# Minibinder mutations against an AAA family ATPase from Sulfolobaceae

Target sequence: MKISDFVFEKGSVVSLYGVAGSGKTNIILQVINEITPSLYISTEGVSYQARVEGIRWKKDVYFANTNNIFELVSIIIKATKLNLKLISVDTINRFYRESRKVKDLEYPILMLLALSRESNVKVLLSWEVAGNNRVSGEKFMRKISEDILRVTKNYIIGNLRVCKFKISSNGVEGCL

Starting binder sequence: EEDLEELIELFLKRRDADKFFKVDKDELKEFIKEVLKRDLAVIYKSKNSKDGDYYFEEVLVKN

Backbone model:
Amino acid sequence: MKISDFVFEKGSVVSLYGVAGSGKTNIILQVINEITPSLYISTEGVSYQARVEGIRWKKDVYFANTNNIFELVSIIIKATKLNLKLISVDTINRFYRESRKVKDLEYPILMLLALSRESNVKVLLSWEVAGNNRVSGEKFMRKISEDILRVTKNYIIGNLRVCKFKISSNGVEGCL
Amino acid sequence: EEDLEELIELFLKRRDADKFFKVDKDELKEFIKEVLKRDLAVIYKSKNSKDGDYYFEEVLVKN
Repeated sequence: MKISDFVFEKGSVVSLYGVAGSGKTNIILQVINEITPSLYISTEGVSYQARVEGIRWKKDVYFANTNNIFELVSIIIKATKLNLKLISVDTINRFYRESRKVKDLEYPILMLLALSRESNVKVLLSWEVAGNNRVSGEKFMRKISEDILRVTKNYIIGNLRVCKFKISSNGVEGCL
Repeated sequence: EEDLEELIELFLKRRDADKFFKVDKDELKEFIKEVLKRDLAVIYKSKNSKDGDYYFEEVLVKN
């Protein structure tokens, strides 16, 4: 079973959560190369680029960096023009955490859900976990997600199902 | 270059079915106007070099 098959087994709008360093970004980068055309949107700067070394990217994989809510919404609007099969945001709750404005979570999610429902686009969201292991915006995550997966060092954990994975220099191997 | 009203219709089409979202149409419209006015974000397409390195090529998407 490919990682993307596991991730989207239960729905088209899927959320990942887990502590920093658990491998959420590695999982997302693997999935966007498995389902193309695809777009990866970073709210975490350019640090993901160090993880992409050694990966052979398909030609229809797109990337965007965003530093604020205006840029995030701008990229989602531009994405409507790209005939995508998959959009991912890593992390969707970053700007909400910084601003405490619910609209900074609500607007991008509303737009992504609209794309998913009206254009048959898969949506993969990661959620930043606070120091007390709580997801900032958890009520949104649980309300809007068709599936919610916890990422740990070697496992993606869903409801009554699990995917073992291994990070390598060429990407993510899984499900093992 | 996108028709603002078409964007708003797309994004709000399912709002009433999803009563969780309490988004005001006029507020969203003004927010999207400001987003389109600023238009600083860029989408890149990945490429791989023959030496195994990768690089990004800008993809121009008009508003």

All structures and effects described here were computed, and none has been confirmed by experiment.

## Candidate 1: E1→M/F31→Y

E1→M/F31→Y was predicted to improve binding over the starting design and became the running best. In the binder's second helix, Y31 kept the phenylalanine's contacts with target F70, V73 and Y107 but lost I69. At the N-terminus, M1 grazed target K81, whereas the glutamate had no steady partner. Retaining an aromatic ring probably suited the hydrophobic surface beneath position 31, although these small changes did not reveal which mutation helped.

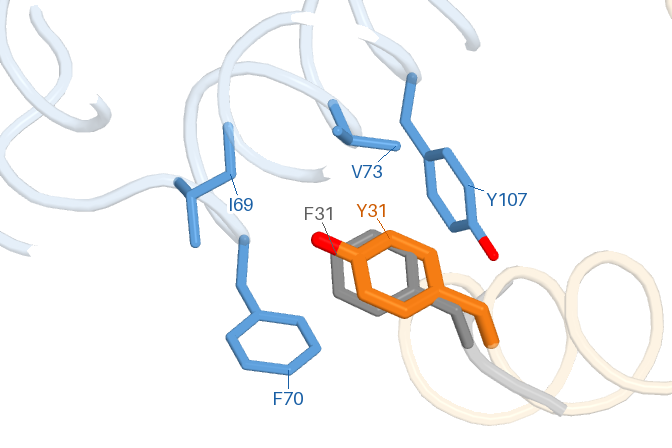
F31→Y beside target I69, F70, V73 and Y107, with the old side chain in gray, the new one in orange and target residues in blue. Each close-up shows one of several predicted models, with close polar atoms joined by dashes; the discussion ignores those that don't recur across predictions.

## Candidate 2: A17→I/F21→K

With A17→I/F21→K, predicted binding was weaker, and the running best stood. Binder F21, in the loop between the helices, had rested against target E106, I109, L110 and L113, and lysine held none of these contacts. I17 also lost the alanine's light touch on target R117. Replacing a ring with a charged group over a largely nonpolar patch was the likelier cause.

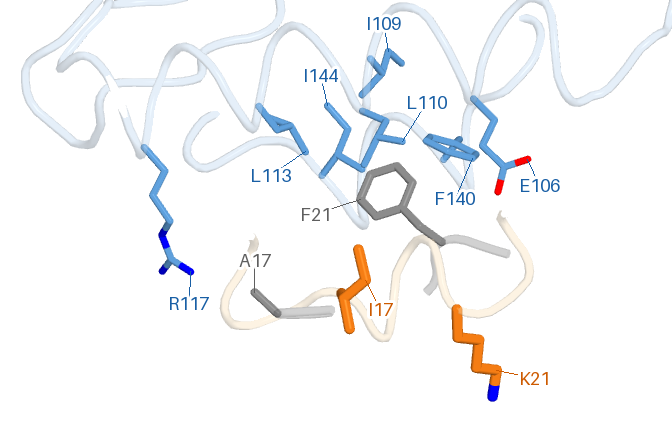
F21→K and A17→I with target E106, I109, L110, L113 and R117.

## Candidate 3: E2→A/A17→I

E2→A/A17→I gave a poorer predicted binder and was dropped. Alanine could not make the hydrogen bond from binder E2 to target T80, while I17, in the first helix, only brushed target R117, as A17 had. Nearby, binder R14 and R15 came away from target L110. Either the missing bond or the disturbed helix could have accounted for the decline.

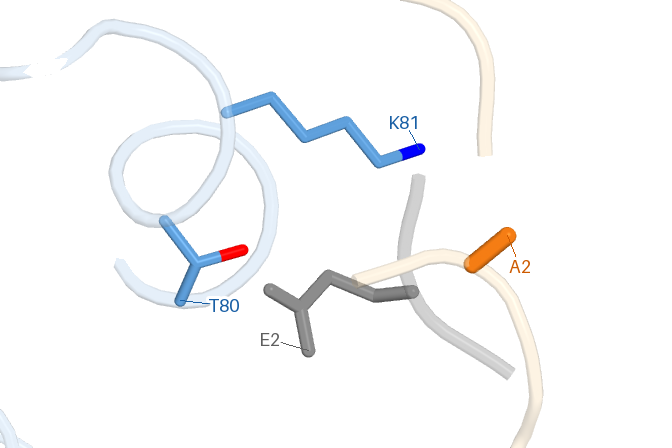
E2→A near target T80 and K81.

## Candidate 4: K13→E/V61→N

The predicted effect of K13→E/V61→N was negative, so neither mutation was kept. Reversing the charge at binder position 13 removed a salt bridge to target E118. Near the C-terminus, V61 had lain against target K78 and K81, but the polar asparagine merely skimmed K78. The first helix also appeared to shift, with binder L4 replacing L7 against target I77.

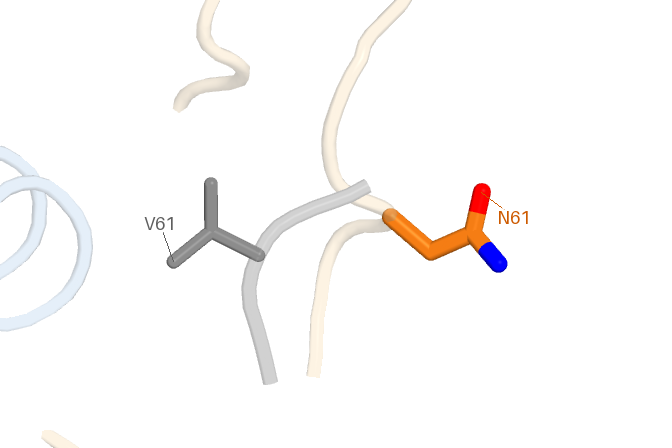
V61→N, with the old binder laid onto the new pose and no target residue close enough to draw.

## Candidate 5: M1→Y/F20→W/V35→Y

M1→Y/F20→W/V35→Y was predicted to impair binding severely and was discarded. Binder W20 retained the phenylalanine's contacts with target F140, K143 and I144, and Y1 remained peripheral. In the second helix, Y35 kept the valine's contacts with target F70 and V73 but lost S74, while binder L10, K13 and R15 lost contacts elsewhere. The added bulk may have kept the helices from seating together, though no single mutation could be blamed.

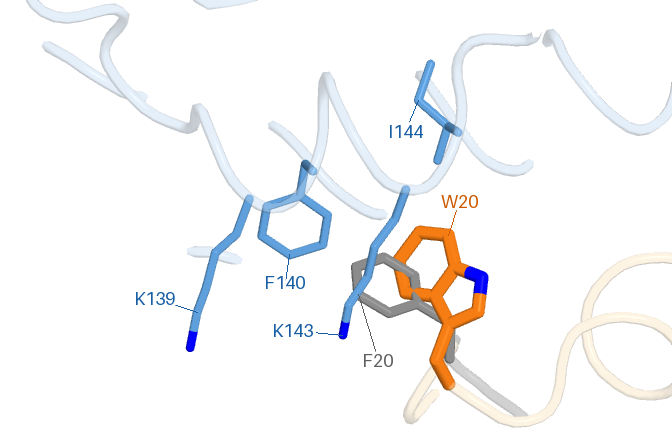
F20→W with target K139, F140, K143 and I144.

## Candidate 6: L40→I/A41→G/S46→L

L40→I/A41→G/S46→L was predicted to boost binding, and all three mutations entered the running best. In the loop after the binder's second helix, L40 had lacked a steady partner, whereas I40 lay against target F70 and E71 and formed a backbone hydrogen bond to S74. G41 touched target E71 and I75 more lightly than alanine had, perhaps leaving room for the loop to settle.

On the first strand, L46 preserved the serine's backbone pairing with target V61 and its contacts with W57 and F63. Leucine plausibly suited these aromatic neighbors better, but its contribution was not isolated.

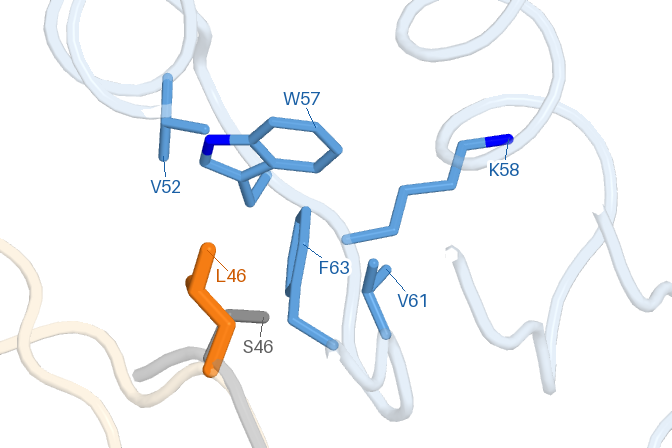
S46→L among target V52, W57, V61 and F63.

## Candidate 7: L28→P/I43→V

Predicted binding was much weaker with L28→P/I43→V, which was rejected. Binder I43 had filled a site formed by target L39, Y62, I75, K78 and L82, and the shorter valine reached only Y62 and K78. P28 kept little of the leucine's contact with target Y107, and proline lacks the backbone NH that supports a helix. Both an underfilled site and a strained second helix were plausible costs.

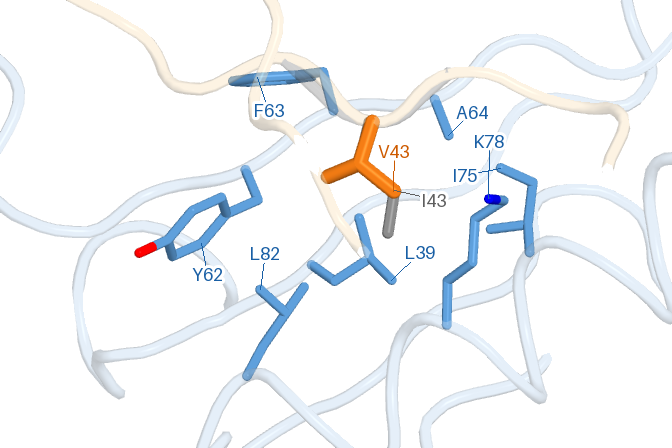
I43→V with target L39, Y62, I75, K78 and L82.

## Candidate 8: E2→R/N48→K

E2→R/N48→K was a better predicted binder and took over as the running best. Binder E2 had no steady contact by this stage, and R2 only grazed target T80 and K81. On the first strand, K48 gave up the asparagine's hydrogen bond to the backbone of target W57. The mutated residues' contacts did not explain the gain, which may have been indirect: binder M1, R15 and E34 settled against target K81, L110 and F70, respectively.

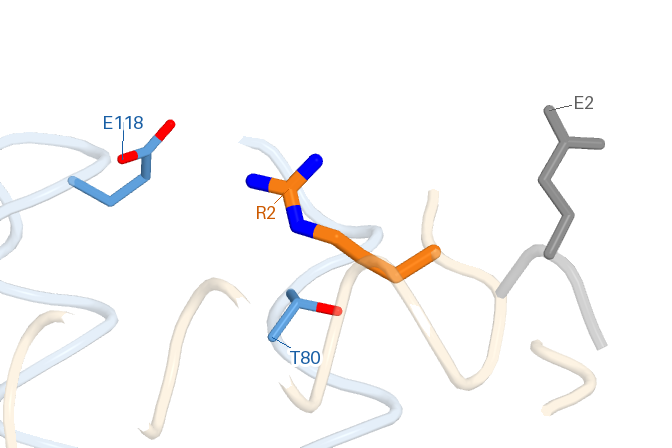
E2→R with target T80 and E118, the old binder laid onto the new pose.

## Candidate 9: R14→E/D39→N

R14→E/D39→N was predicted to diminish binding and was not retained. Although close to the like-charged target R117, binder R14 had stretched from the first helix across target L110, L113 and A114. Glutamate made no steady contact, suggesting that the arginine's long side chain had provided useful packing. In the loop, N39 replaced the aspartate's salt bridge to target K78 with a hydrogen bond.

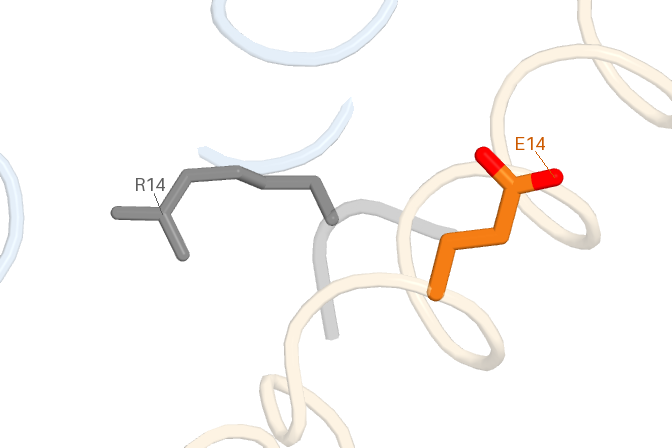
R14→E, with the old binder laid onto the new pose and no target residue within drawing range.

## Candidate 10: R14→E/V23→I/V42→T

For R14→E/V23→I/V42→T, the predicted effect was negative, leaving the running best unchanged. Binder E14 formed a salt bridge with target R117, but it approached the acidic E118 and lost the arginine's packing. I23 kept the valine's contacts with target Y107 and L110 but not E106, and position 42 stayed marginal. The new ion pair apparently did not offset the losses.

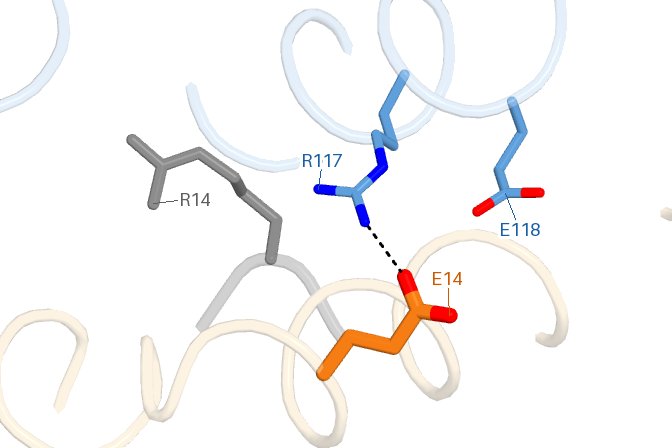
R14→E beside target R117 and E118.

## Candidate 11: R14→E/V61→I

R14→E/V61→I yielded a poorer predicted binder and was set aside. Binder E14 again paired with target R117 instead of covering L110, L113 and A114. I61 kept the valine's side-chain contacts with target K78 and K81 and added L82, but lost the backbone hydrogen bond to K78. Binder L7, L10 and F11 also lost contacts, consistent with a displaced first helix.

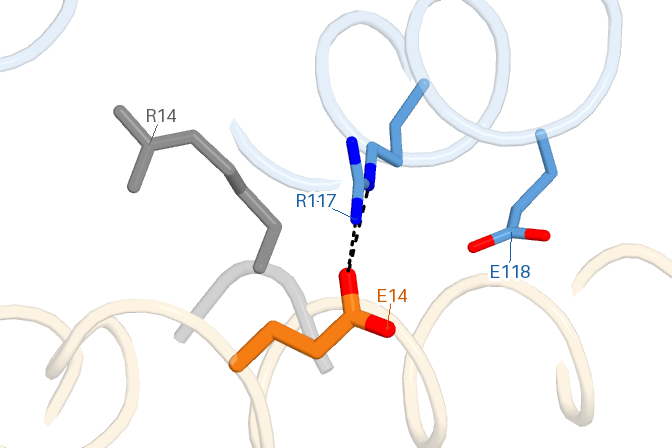
R14→E with target R117 and E118, the old binder laid onto the new pose.

## Candidate 12: R14→E/V35→I

Predicted binding was weaker for R14→E/V35→I, so the running best remained. Binder I35 kept the valine's contacts with target F70, V73 and S74 and extended to I77. E14 exchanged the arginine's packing for a salt bridge to target R117, with the like-charged E118 close by. Since position 35 lost nothing, R14→E was the more likely liability.

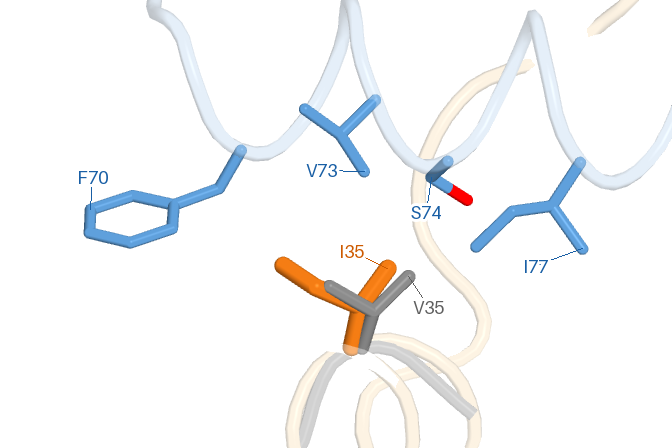
V35→I against target F70, V73, S74 and I77.

## Candidate 13: D39→N/V42→T/V61→I

D39→N/V42→T/V61→I left predicted binding essentially unchanged and was not adopted. Binder N39 hydrogen-bonded to target K78 in place of the salt bridge, and T42 was as peripheral as valine. I61 still lay against target K78 and K81, without the backbone bond. Each of these mutations had previously accompanied R14→E, so their joint neutrality pointed to position 14 as the source of those declines.

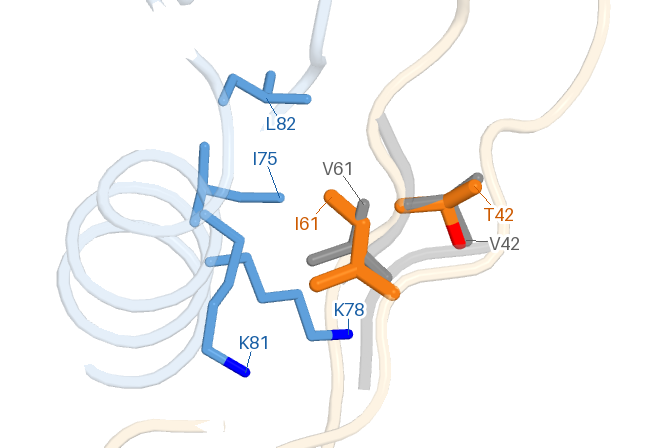
V61→I and V42→T with target I75, K78, K81 and L82.

## Candidate 14: E27→W/L28→W/V42→M

E27→W/L28→W/V42→M was predicted to diminish binding sharply and was abandoned. In the binder's second helix, W27 lay against target K103 and Y107 but sacrificed the glutamate's salt bridge to K103. W28 kept the leucine's contact with target Y107 and added L110, while M42 stayed marginal. Binder L7, L10 and F11 lost contacts, suggesting that the large rings were accommodated at the first helix's expense.

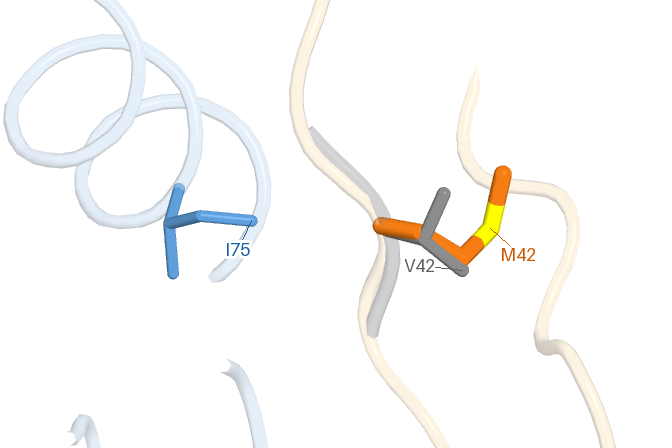
V42→M near target I75.

## Candidate 15: R14→E/A17→I

R14→E/A17→I was predicted to impair binding and was not carried forward. Binder E14 bridged to target R117 and retained L110, but lost L113 and A114. I17 brushed target K143, whereas alanine had no steady partner. The result fitted a preference for arginine at position 14, although A17→I had likewise appeared only in poorer predicted binders.

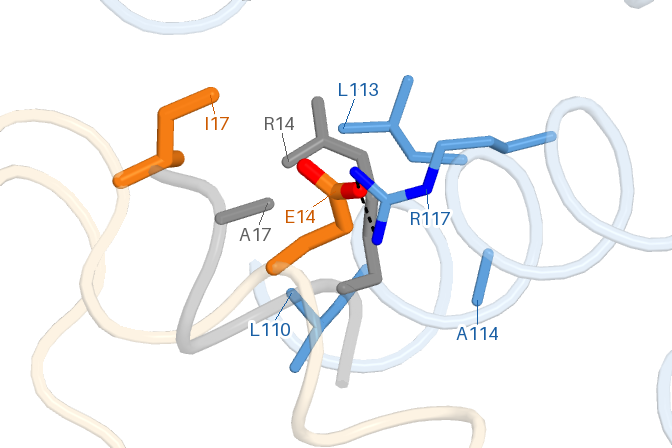
R14→E and A17→I with target L110, L113, A114 and R117.

## Candidate 16: M1→A/E27→L/L46→I

M1→A/E27→L/L46→I had a negative predicted effect, and the running best held. Binder A1 lost the methionine's contact with target K81, and L27 could not form the glutamate's salt bridge to K103. I46 preserved the strand pairing and contacts with target W57 and F63, but touched V61 rather than V52. With each position giving something up, the cause remained unresolved.

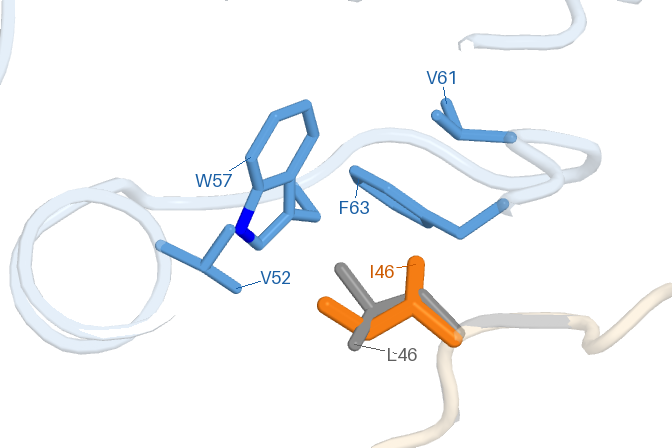
L46→I among target V52, W57, V61 and F63.

## Candidate 17: R15→L/F21→K/G41→A

R15→L/F21→K/G41→A was a poorer predicted binder and was not kept. Binder L15 stayed against target L110, as arginine had. A41 contacted target S74 and I75 but lost the glycine's backbone hydrogen bond to K78. K21 again vacated the patch around target I109, L110 and L113, strengthening the inference that this site preferred a nonpolar ring.

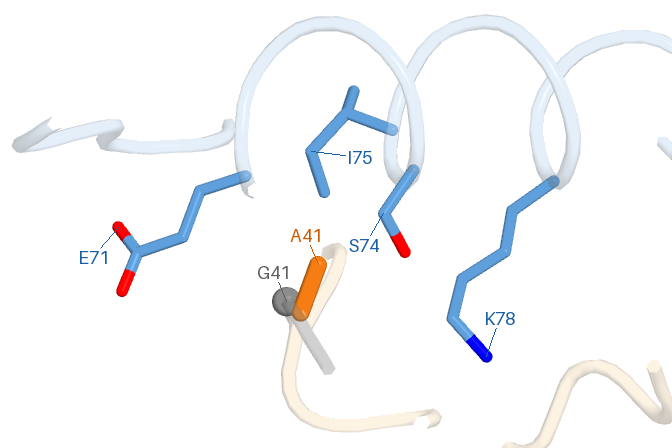
G41→A with target E71, S74, I75 and K78.

## Final design and interface preferences

Candidate 8 was the best overall, carrying E1→M/E2→R/F31→Y/L40→I/A41→G/S46→L/N48→K. Its modelled interface was confident, and its predicted binding was much stronger than that of the starting design.

Final sequence: MRDLEELIELFLKRRDADKFFKVDKDELKEYIKEVLKRDIGVIYKLKKSKDGDYYFEEVLVKN

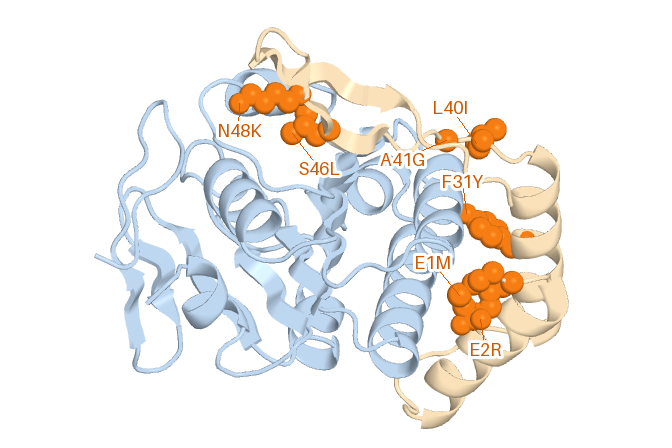
The final complex, with the target in pale blue, the binder in pale orange and side chains differing from the start as orange spheres.

The predictions favored broad hydrophobic coverage of the target's helices. Binder F20 and F21 supplied rings to the patches around target F140 and L110, while L7, L10 and F11 covered target I77, A114 and M111. A long arginine suited binder position 14 despite the nearby target R117. Along the second helix, the favored design had leucine at 28, an aromatic ring at 31 and a compact aliphatic residue at 35, facing target Y107, F70 and V73, with E27 paired to target K103.

Beyond the helices, the predictions favored binder I40 and G41 with their backbone hydrogen bonds, a full-length isoleucine at 43, and leucine at 46 on a strand paired with target V61 and F63. Binder position 61 tolerated either valine or isoleucine.

Since mutations were always combined, the warnings were inferences. The predictions most consistently disfavored glutamate at binder position 14, lysine at 21 and isoleucine at 17. The largest predicted losses came from combinations that placed bulky aromatics at 27, 28 or 35, or joined a helical proline at 28 with a shorter side chain at 43.